# Editing a minibinder against a Ruminococcus Se/S carrier-like protein

The target is the putative Se/S carrier protein-like domain-containing protein from Ruminococcus.

Target sequence: MTTTIAMPSLTHAMKGQKVLQAAGYHTQVHKTKQGNAQGCGYSLQVQAGAASVLRLLEQSAVPFLSYTEE

Starting minibinder: SMYLRTLDRILAYAHKAVGLSAKEMSRRVDTMGRILRRYAGRMDELIAVIKKYAADPQMKEFIIYQAKENGLDDLAARVRNL

Folding the sequences together gives this model.
Amino acid sequence: MTTTIAMPSLTHAMKGQKVLQAAGYHTQVHKTKQGNAQGCGYSLQVQAGAASVLRLLEQSAVPFLSYTEE
Amino acid sequence: SMYLRTLDRILAYAHKAVGLSAKEMSRRVDTMGRILRRYAGRMDELIAVIKKYAADPQMKEFIIYQAKENGLDDLAARVRNL
Repeated sequence: MTTTIAMPSLTHAMKGQKVLQAAGYHTQVHKTKQGNAQGCGYSLQVQAGAASVLRLLEQSAVPFLSYTEE
Repeated sequence: SMYLRTLDRILAYAHKAVGLSAKEMSRRVDTMGRILRRYAGRMDELIAVIKKYAADPQMKEFIIYQAKENGLDDLAARVRNL
């Protein structure tokens, strides 16, 4: 089960990654290939279900935009 | 310089962001912090590397954040003005 979380910035993706790594989650940061004047999106991909991951990010005050679970 | 080339590679890696693992990101960020602190007195050389990434607002914000995390408020201010 994999959760992909849209992050507001690269910095927030990295903060989320550090928080989740400390809790034992396996994570990756990905950038979309969409290059434009508004910049590129960053996502945090986590090998876990959404409920526990999002709760931990919220407890750690790491903002996110949206998520998908597969 | 080897250190400045390493900084360039780290920033290029973060800029591409193709499947960045937590371990690899942490290692490169730690290395970047050491380089920034080592070159604190040679800020013009840091800026020469950084400015080609600062055109991307997300990279600019990332670099400013890392400068502040390493106690380099003067560097952060200069990057903001690029």

Every structure and every effect on binding described here is a computed prediction, not a measurement.

## Round 1: A17→G and Q58→N

Together, A17→G and Q58→N make a far better predicted binder than the starting design. In the loop after helix 1, glycine gives up alanine's packing against target H30, K31 and Y42 but keeps the backbone hydrogen bond with K31. In helix 4, the shorter N58 still bonds to the backbone of target L10 and rests against Y42, though it loses the bond to C40.

Binder M25 now reaches target V29, and binder Y65 reaches target M14. Smaller side chains may let the surfaces settle closer, but neither edit can be credited alone. Both carry forward in the incumbent, the best design so far.

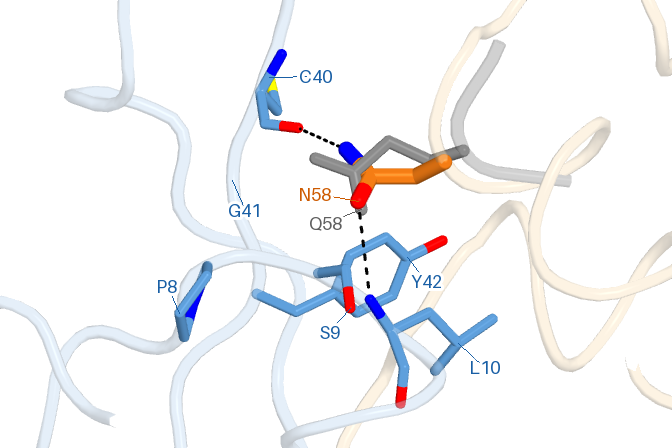
Q58→N, with the old side chain in gray, the new in orange, and target residues including L10, C40 and Y42 in blue. Only one of the repeated predictions is pictured each time, with dashes for its possible hydrogen bonds; the text goes by what most predictions agree on, which may be fewer bonds.

## Round 2: N58→R and F62→D

With N58→R and F62→D, predicted affinity is far lower than the incumbent's. In helix 4, N58 bonds to the backbone of target L10, and F62 packs against that same leucine. The variant cannot be placed reliably, so its contacts are unknown. Arginine may crowd the site, while aspartate would put a charge against a hydrophobic surface.

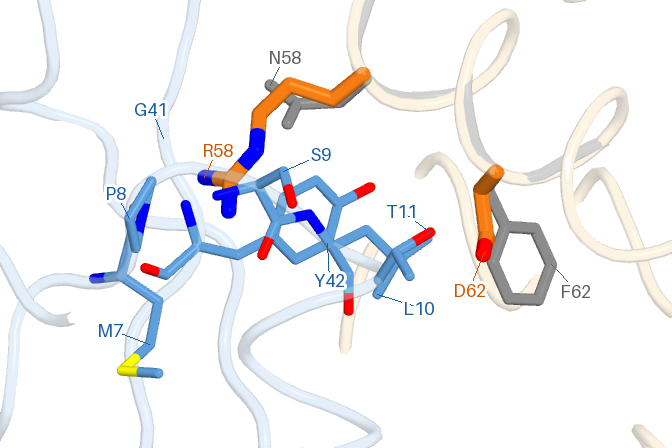
N58→R and F62→D, laid onto the earlier pose near target L10, T11 and Y42.

## Round 3: K16→I and G19→S

The pair K16→I and G19→S gives a much poorer predicted binder. Binder K16, in helix 1, only grazes target K31, whereas loop residue G19 pairs its backbone with that of target V29. No dependable complex emerges. Glycine permits backbone angles that serine disfavors, so the loop may be strained, although isoleucine could also contribute.

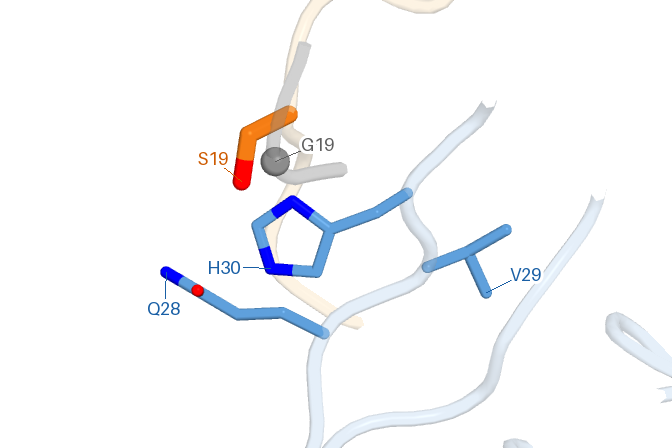
G19→S beside target Q28, V29 and H30.

## Round 4: N58→T and E61→R

After N58→T and E61→R, predicted affinity is much lower. Both replace hydrogen-bonding residues in helix 4: N58 engages the backbone of target L10, and E61 engages target T11. The new arrangement is uncertain, but branched threonine may not match the amide's reach, and arginine's side chain cannot accept a hydrogen bond as glutamate's does.

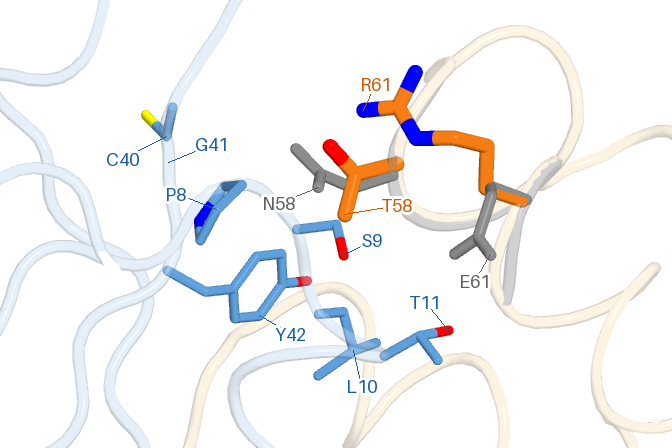
N58→T and E61→R, superimposed on the earlier pose beside target L10, T11 and Y42.

## Round 5: K16→E and Y65→N

The variant carrying K16→E and Y65→N is a far poorer predicted binder. In the incumbent, Y65 of helix 4 lies across target T11, M14 and K15, a surface that small, polar asparagine probably cannot cover. Glutamate at binder position 16 might seem suited to nearby target K31, but with no reliable pose there is no evidence that they pair.

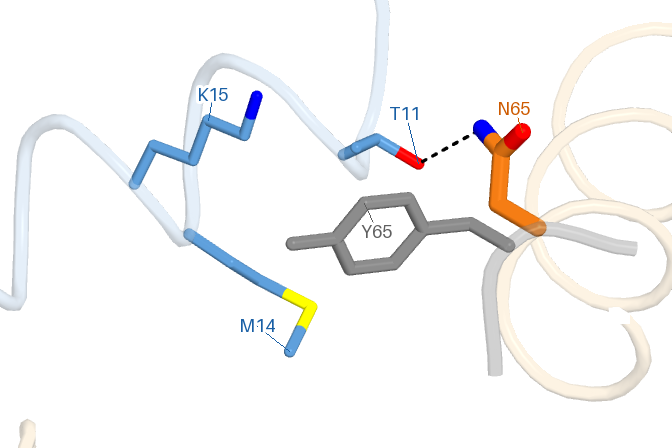
Y65→N beside target T11, M14 and K15.

## Round 6: L20→Q and A22→G

Combining L20→Q with A22→G leaves predicted affinity far lower. The backbone of loop residue L20 bonds to target Q17 and V29, while A22 in helix 2 sits against target Q17 and Q21. Where the variant would sit is unclear. Glycine removes a packing methyl group and may loosen the helix, and glutamine may support the loop less well than hydrophobic leucine.

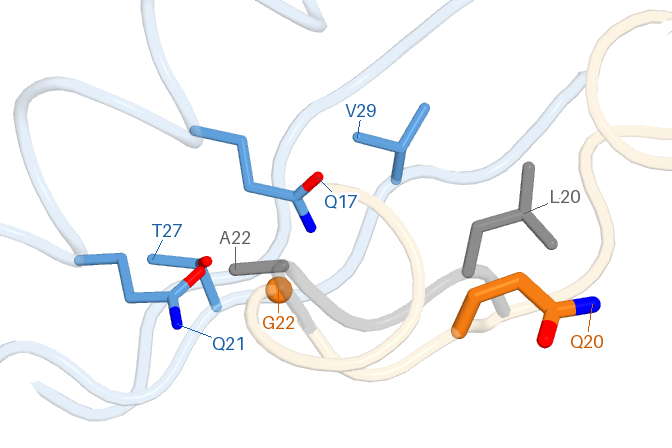
L20→Q and A22→G near target Q17, Q21, T27 and V29.

## Round 7: M25→A and D56→N

Introducing M25→A and D56→N yields a much poorer predicted binder. Binder M25 extends from helix 2 to target M14 and V29, and loop residue D56 forms a salt bridge with target K31. Although the new contacts cannot be established, alanine would be expected to leave a hydrophobic gap, and neutral asparagine cannot preserve the charge pair.

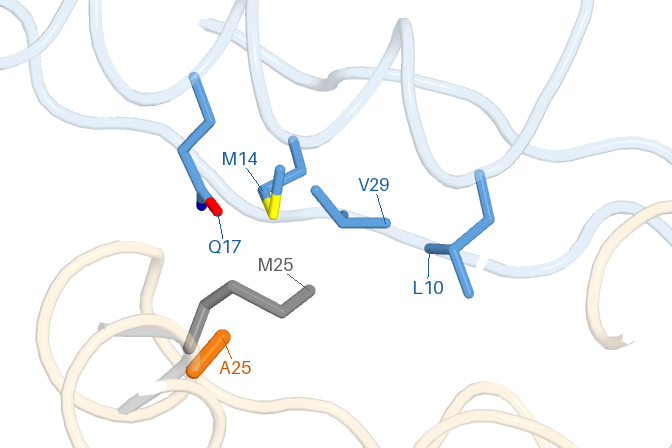
M25→A, laid onto the earlier pose among target L10, M14, Q17 and V29.

## Round 8: M25→F and E61→Y

With the aromatic edits M25→F and E61→Y, predicted affinity is far lower. No convincing pose is found. A rigid ring may fit poorly where flexible M25 meets target M14 and V29, and tyrosine may not reproduce the bond from binder E61 to target T11. Both smaller and bulkier replacements for M25 have now fared badly, though each came with another edit.

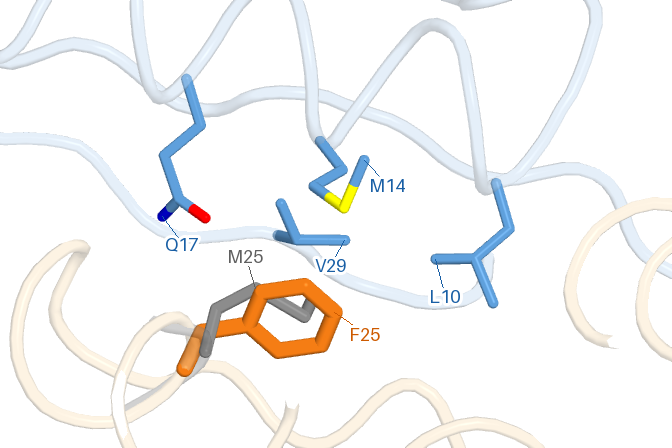
M25→F, overlaid on the earlier pose near target M14 and V29.

## Round 9: V18→E

The single edit V18→E makes a better predicted binder. This loop position stays peripheral: valine brushes target V29, and glutamate brushes target H30. Meanwhile, packing against target V29 passes from binder M25 to binder L20. A polar side chain may suit this edge of the interface, but the contacts do not clearly explain the gain. E18 joins the incumbent.

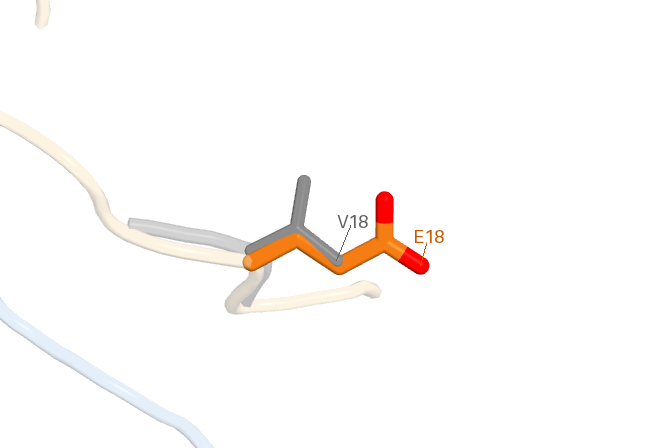
V18→E, with no target residue close enough to be drawn.

## Round 10: G19→D and V29→I

Editing the binder with G19→D and V29→I gives much lower predicted affinity than the new incumbent's. Binder G19 pairs with the backbone of target V29, while the binder's own V29, in helix 2, scarcely meets target M14. The variant's placement is unresolved. As in round 3, losing glycine may distort the loop, though neither round isolates that effect.

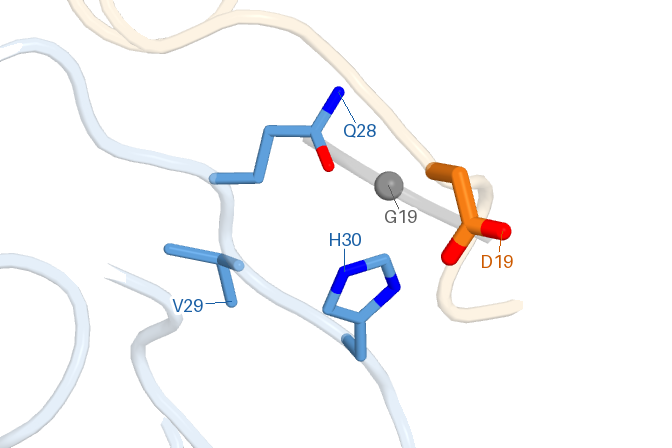
G19→D alongside target Q28, V29 and H30.

## Round 11: K16→Q and G17→N

The neighboring edits K16→Q and G17→N produce a far poorer predicted binder. Binder K16 makes only glancing contact with target K31, but G17 bonds to it backbone to backbone. The variant has no trustworthy pose. Since glycine replaced alanine in round 1, a plausible reading is that a side chain here hinders close approach.

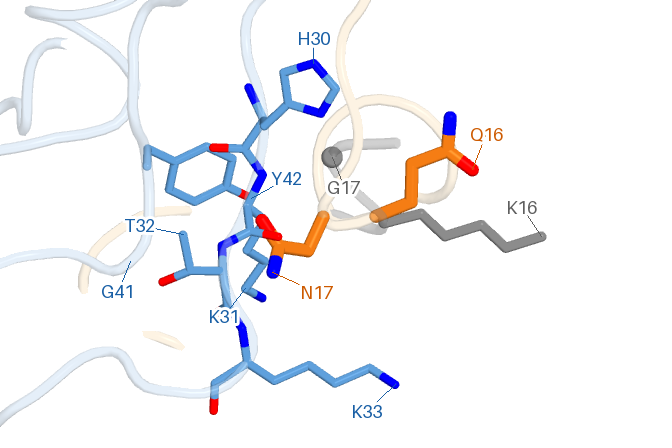
K16→Q and G17→N, laid onto the earlier pose near target H30, K31 and Y42.

## Round 12: S21→N and N58→D

When S21→N accompanies N58→D, predicted affinity is far lower. Loop residue S21 lightly touches target Q17 and T27, while binder N58 bonds to the backbone of target L10. The new contacts are uncertain. Aspartate has asparagine's shape but is charged and lacks its hydrogen-bond donor, so size alone may not suffice at position 58. An effect of N21 cannot be excluded.

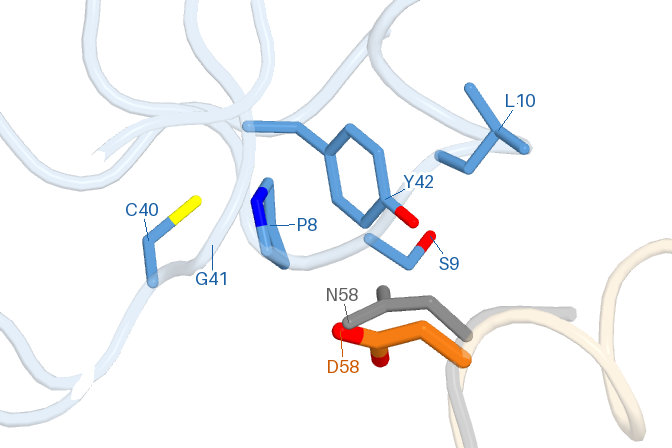
N58→D near target S9, L10 and Y42.

## Round 13: L20→F and E61→Y

A design with L20→F and E61→Y is a much poorer predicted binder. The incumbent's L20 both bonds to and packs against target V29, and phenylalanine may be too bulky to do both. Tyrosine again puts the bond to target T11 at risk. Without a reliable complex, either explanation remains possible.

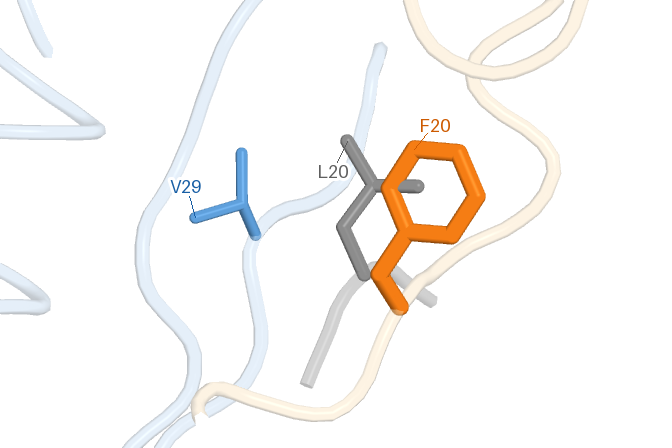
L20→F beside target V29.

## Round 14: A14→L and E45→A

With A14→L and E45→A, predicted affinity is higher. Position 14 in helix 1 keeps its backbone bond to target Y42, and position 45 in helix 3 has no consistent target contact before or after. Elsewhere, binder M25 regains packing against target V29, and binder F62 gains it against target T11.

Leucine and alanine both suit helices and may subtly adjust how the binder presents its surface. Their separate effects are unknown, and both enter the incumbent.

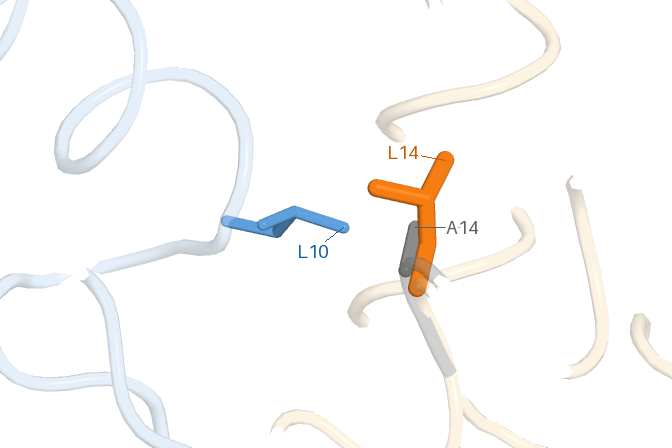
A14→L near target L10.

## Round 15: Y13→K and V29→Q

The binder edits Y13→K and V29→Q make a far poorer predicted binder than this incumbent. Position 13 in helix 1 has no lasting target contact with either residue, and Q29 packs against target M14, which valine only skimmed. However, binder H15 loses its backbone bond to target Y42, and binder L20 stops packing against target V29. The local gain may come at the cost of shifting helix 1 and the loop.

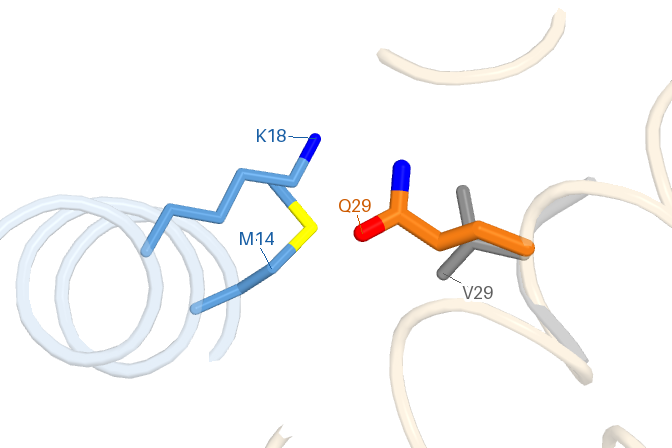
Binder V29→Q beside target M14 and K18.

## Round 16: E24→T and V29→Q

Pairing E24→T with V29→Q, both in helix 2, results in lower predicted affinity. Neither residue at position 24 steadily contacts the target. Binder Q29 again meets target M14, and binder H15 again loses its bond to target Y42, which points to the shared glutamine as a likely cause. Binder L20 keeps its packing, perhaps explaining why the setback is milder than in round 15.

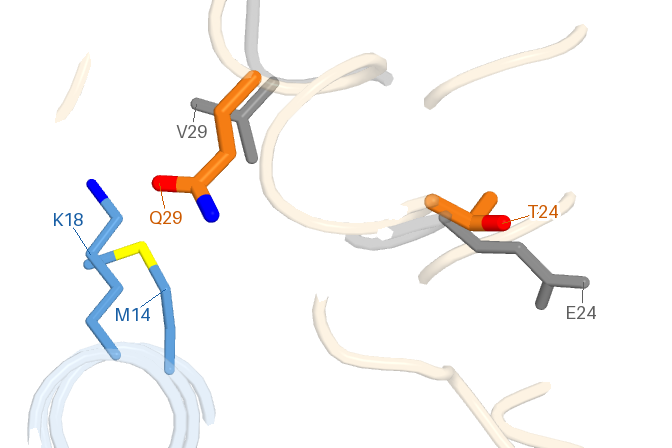
E24→T and V29→Q on the binder, with target M14 and K18.

## Round 17: G17→R

On its own, G17→R makes predicted affinity far lower. The incumbent's glycine bonds to the backbone of target K31, whereas the arginine variant cannot be positioned with confidence. Here the loss belongs to one position. Consistent with rounds 1 and 11, the loop probably needs glycine's small size or backbone freedom.

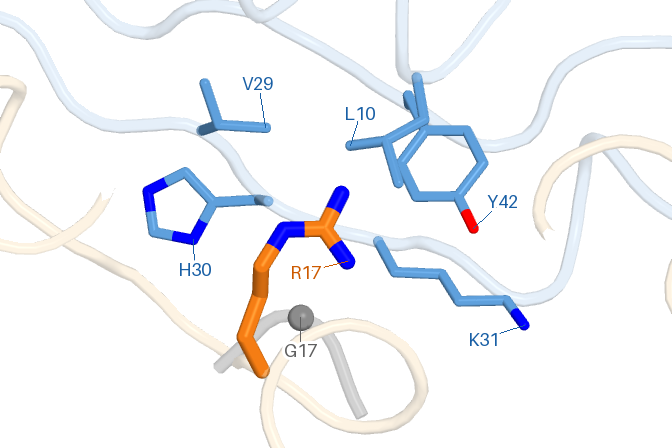
G17→R among target L10, V29, H30, K31 and Y42.

## Round 18: A22→N and E61→S

The combination of A22→N and E61→S is a much poorer predicted binder. Its pose is undetermined. Asparagine may be too large where binder A22 nestles against target Q17 and Q21, and serine may be too short to reach target T11 as E61 does. The incumbent stands.

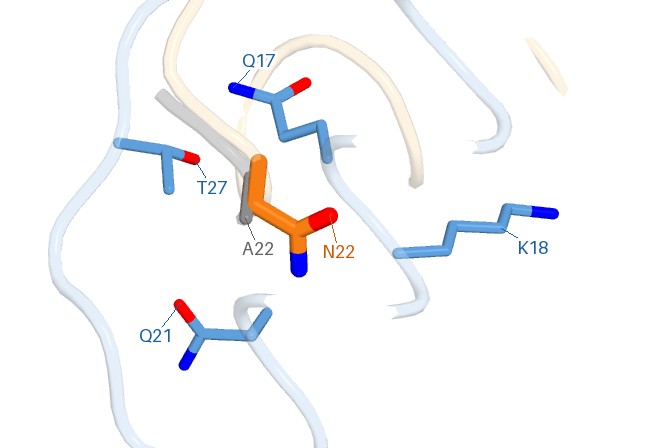
A22→N near target Q17, K18, Q21 and T27.

## The design with A14→L, A17→G, V18→E, E45→A and Q58→N

The best design overall retains the edits of rounds 1, 9 and 14. It is a far better predicted binder than the start, and its interface is modelled with confidence.

Final sequence: SMYLRTLDRILAYLHKGEGLSAKEMSRRVDTMGRILRRYAGRMDALIAVIKKYAADPNMKEFIIYQAKENGLDDLAARVRNL

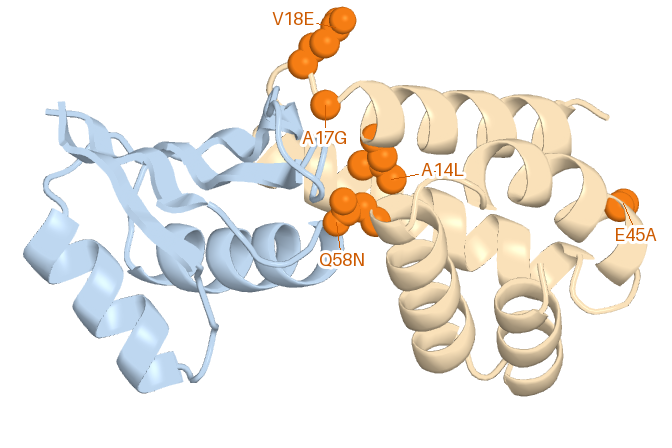
The final complex, with the target pale blue, the binder pale orange, and side chains that differ from the start as orange spheres.

## What this target wants from a binder

The predictions favor a backbone that follows the target's strand, with binder H15 and G17 bonding to target K31 and binder L20 to target V29. The backbones of binder L14 and H15 also engage target Y42. Single edits support glycine at binder position 17 and glutamate over valine at 18, while the other preferences are inferred from paired edits.

Hydrophobic binder residues L20, M25, F62 and Y65 cover the target surface around L10, M14 and V29, and a small alanine at binder position 22 fits against target Q17 and Q21. The favored polar partners are a short amide at 58 for the backbone of target L10, aspartate at 56 for target K31, and glutamate at 61 for target T11.

On the binder, the predictions argue against replacing G17 or G19, resizing A22 or M25, exchanging L20, F62 or Y65 for polar residues, or placing a charge at 58. They also disfavor glutamine at 29, whose added packing comes with a lost hydrogen bond elsewhere.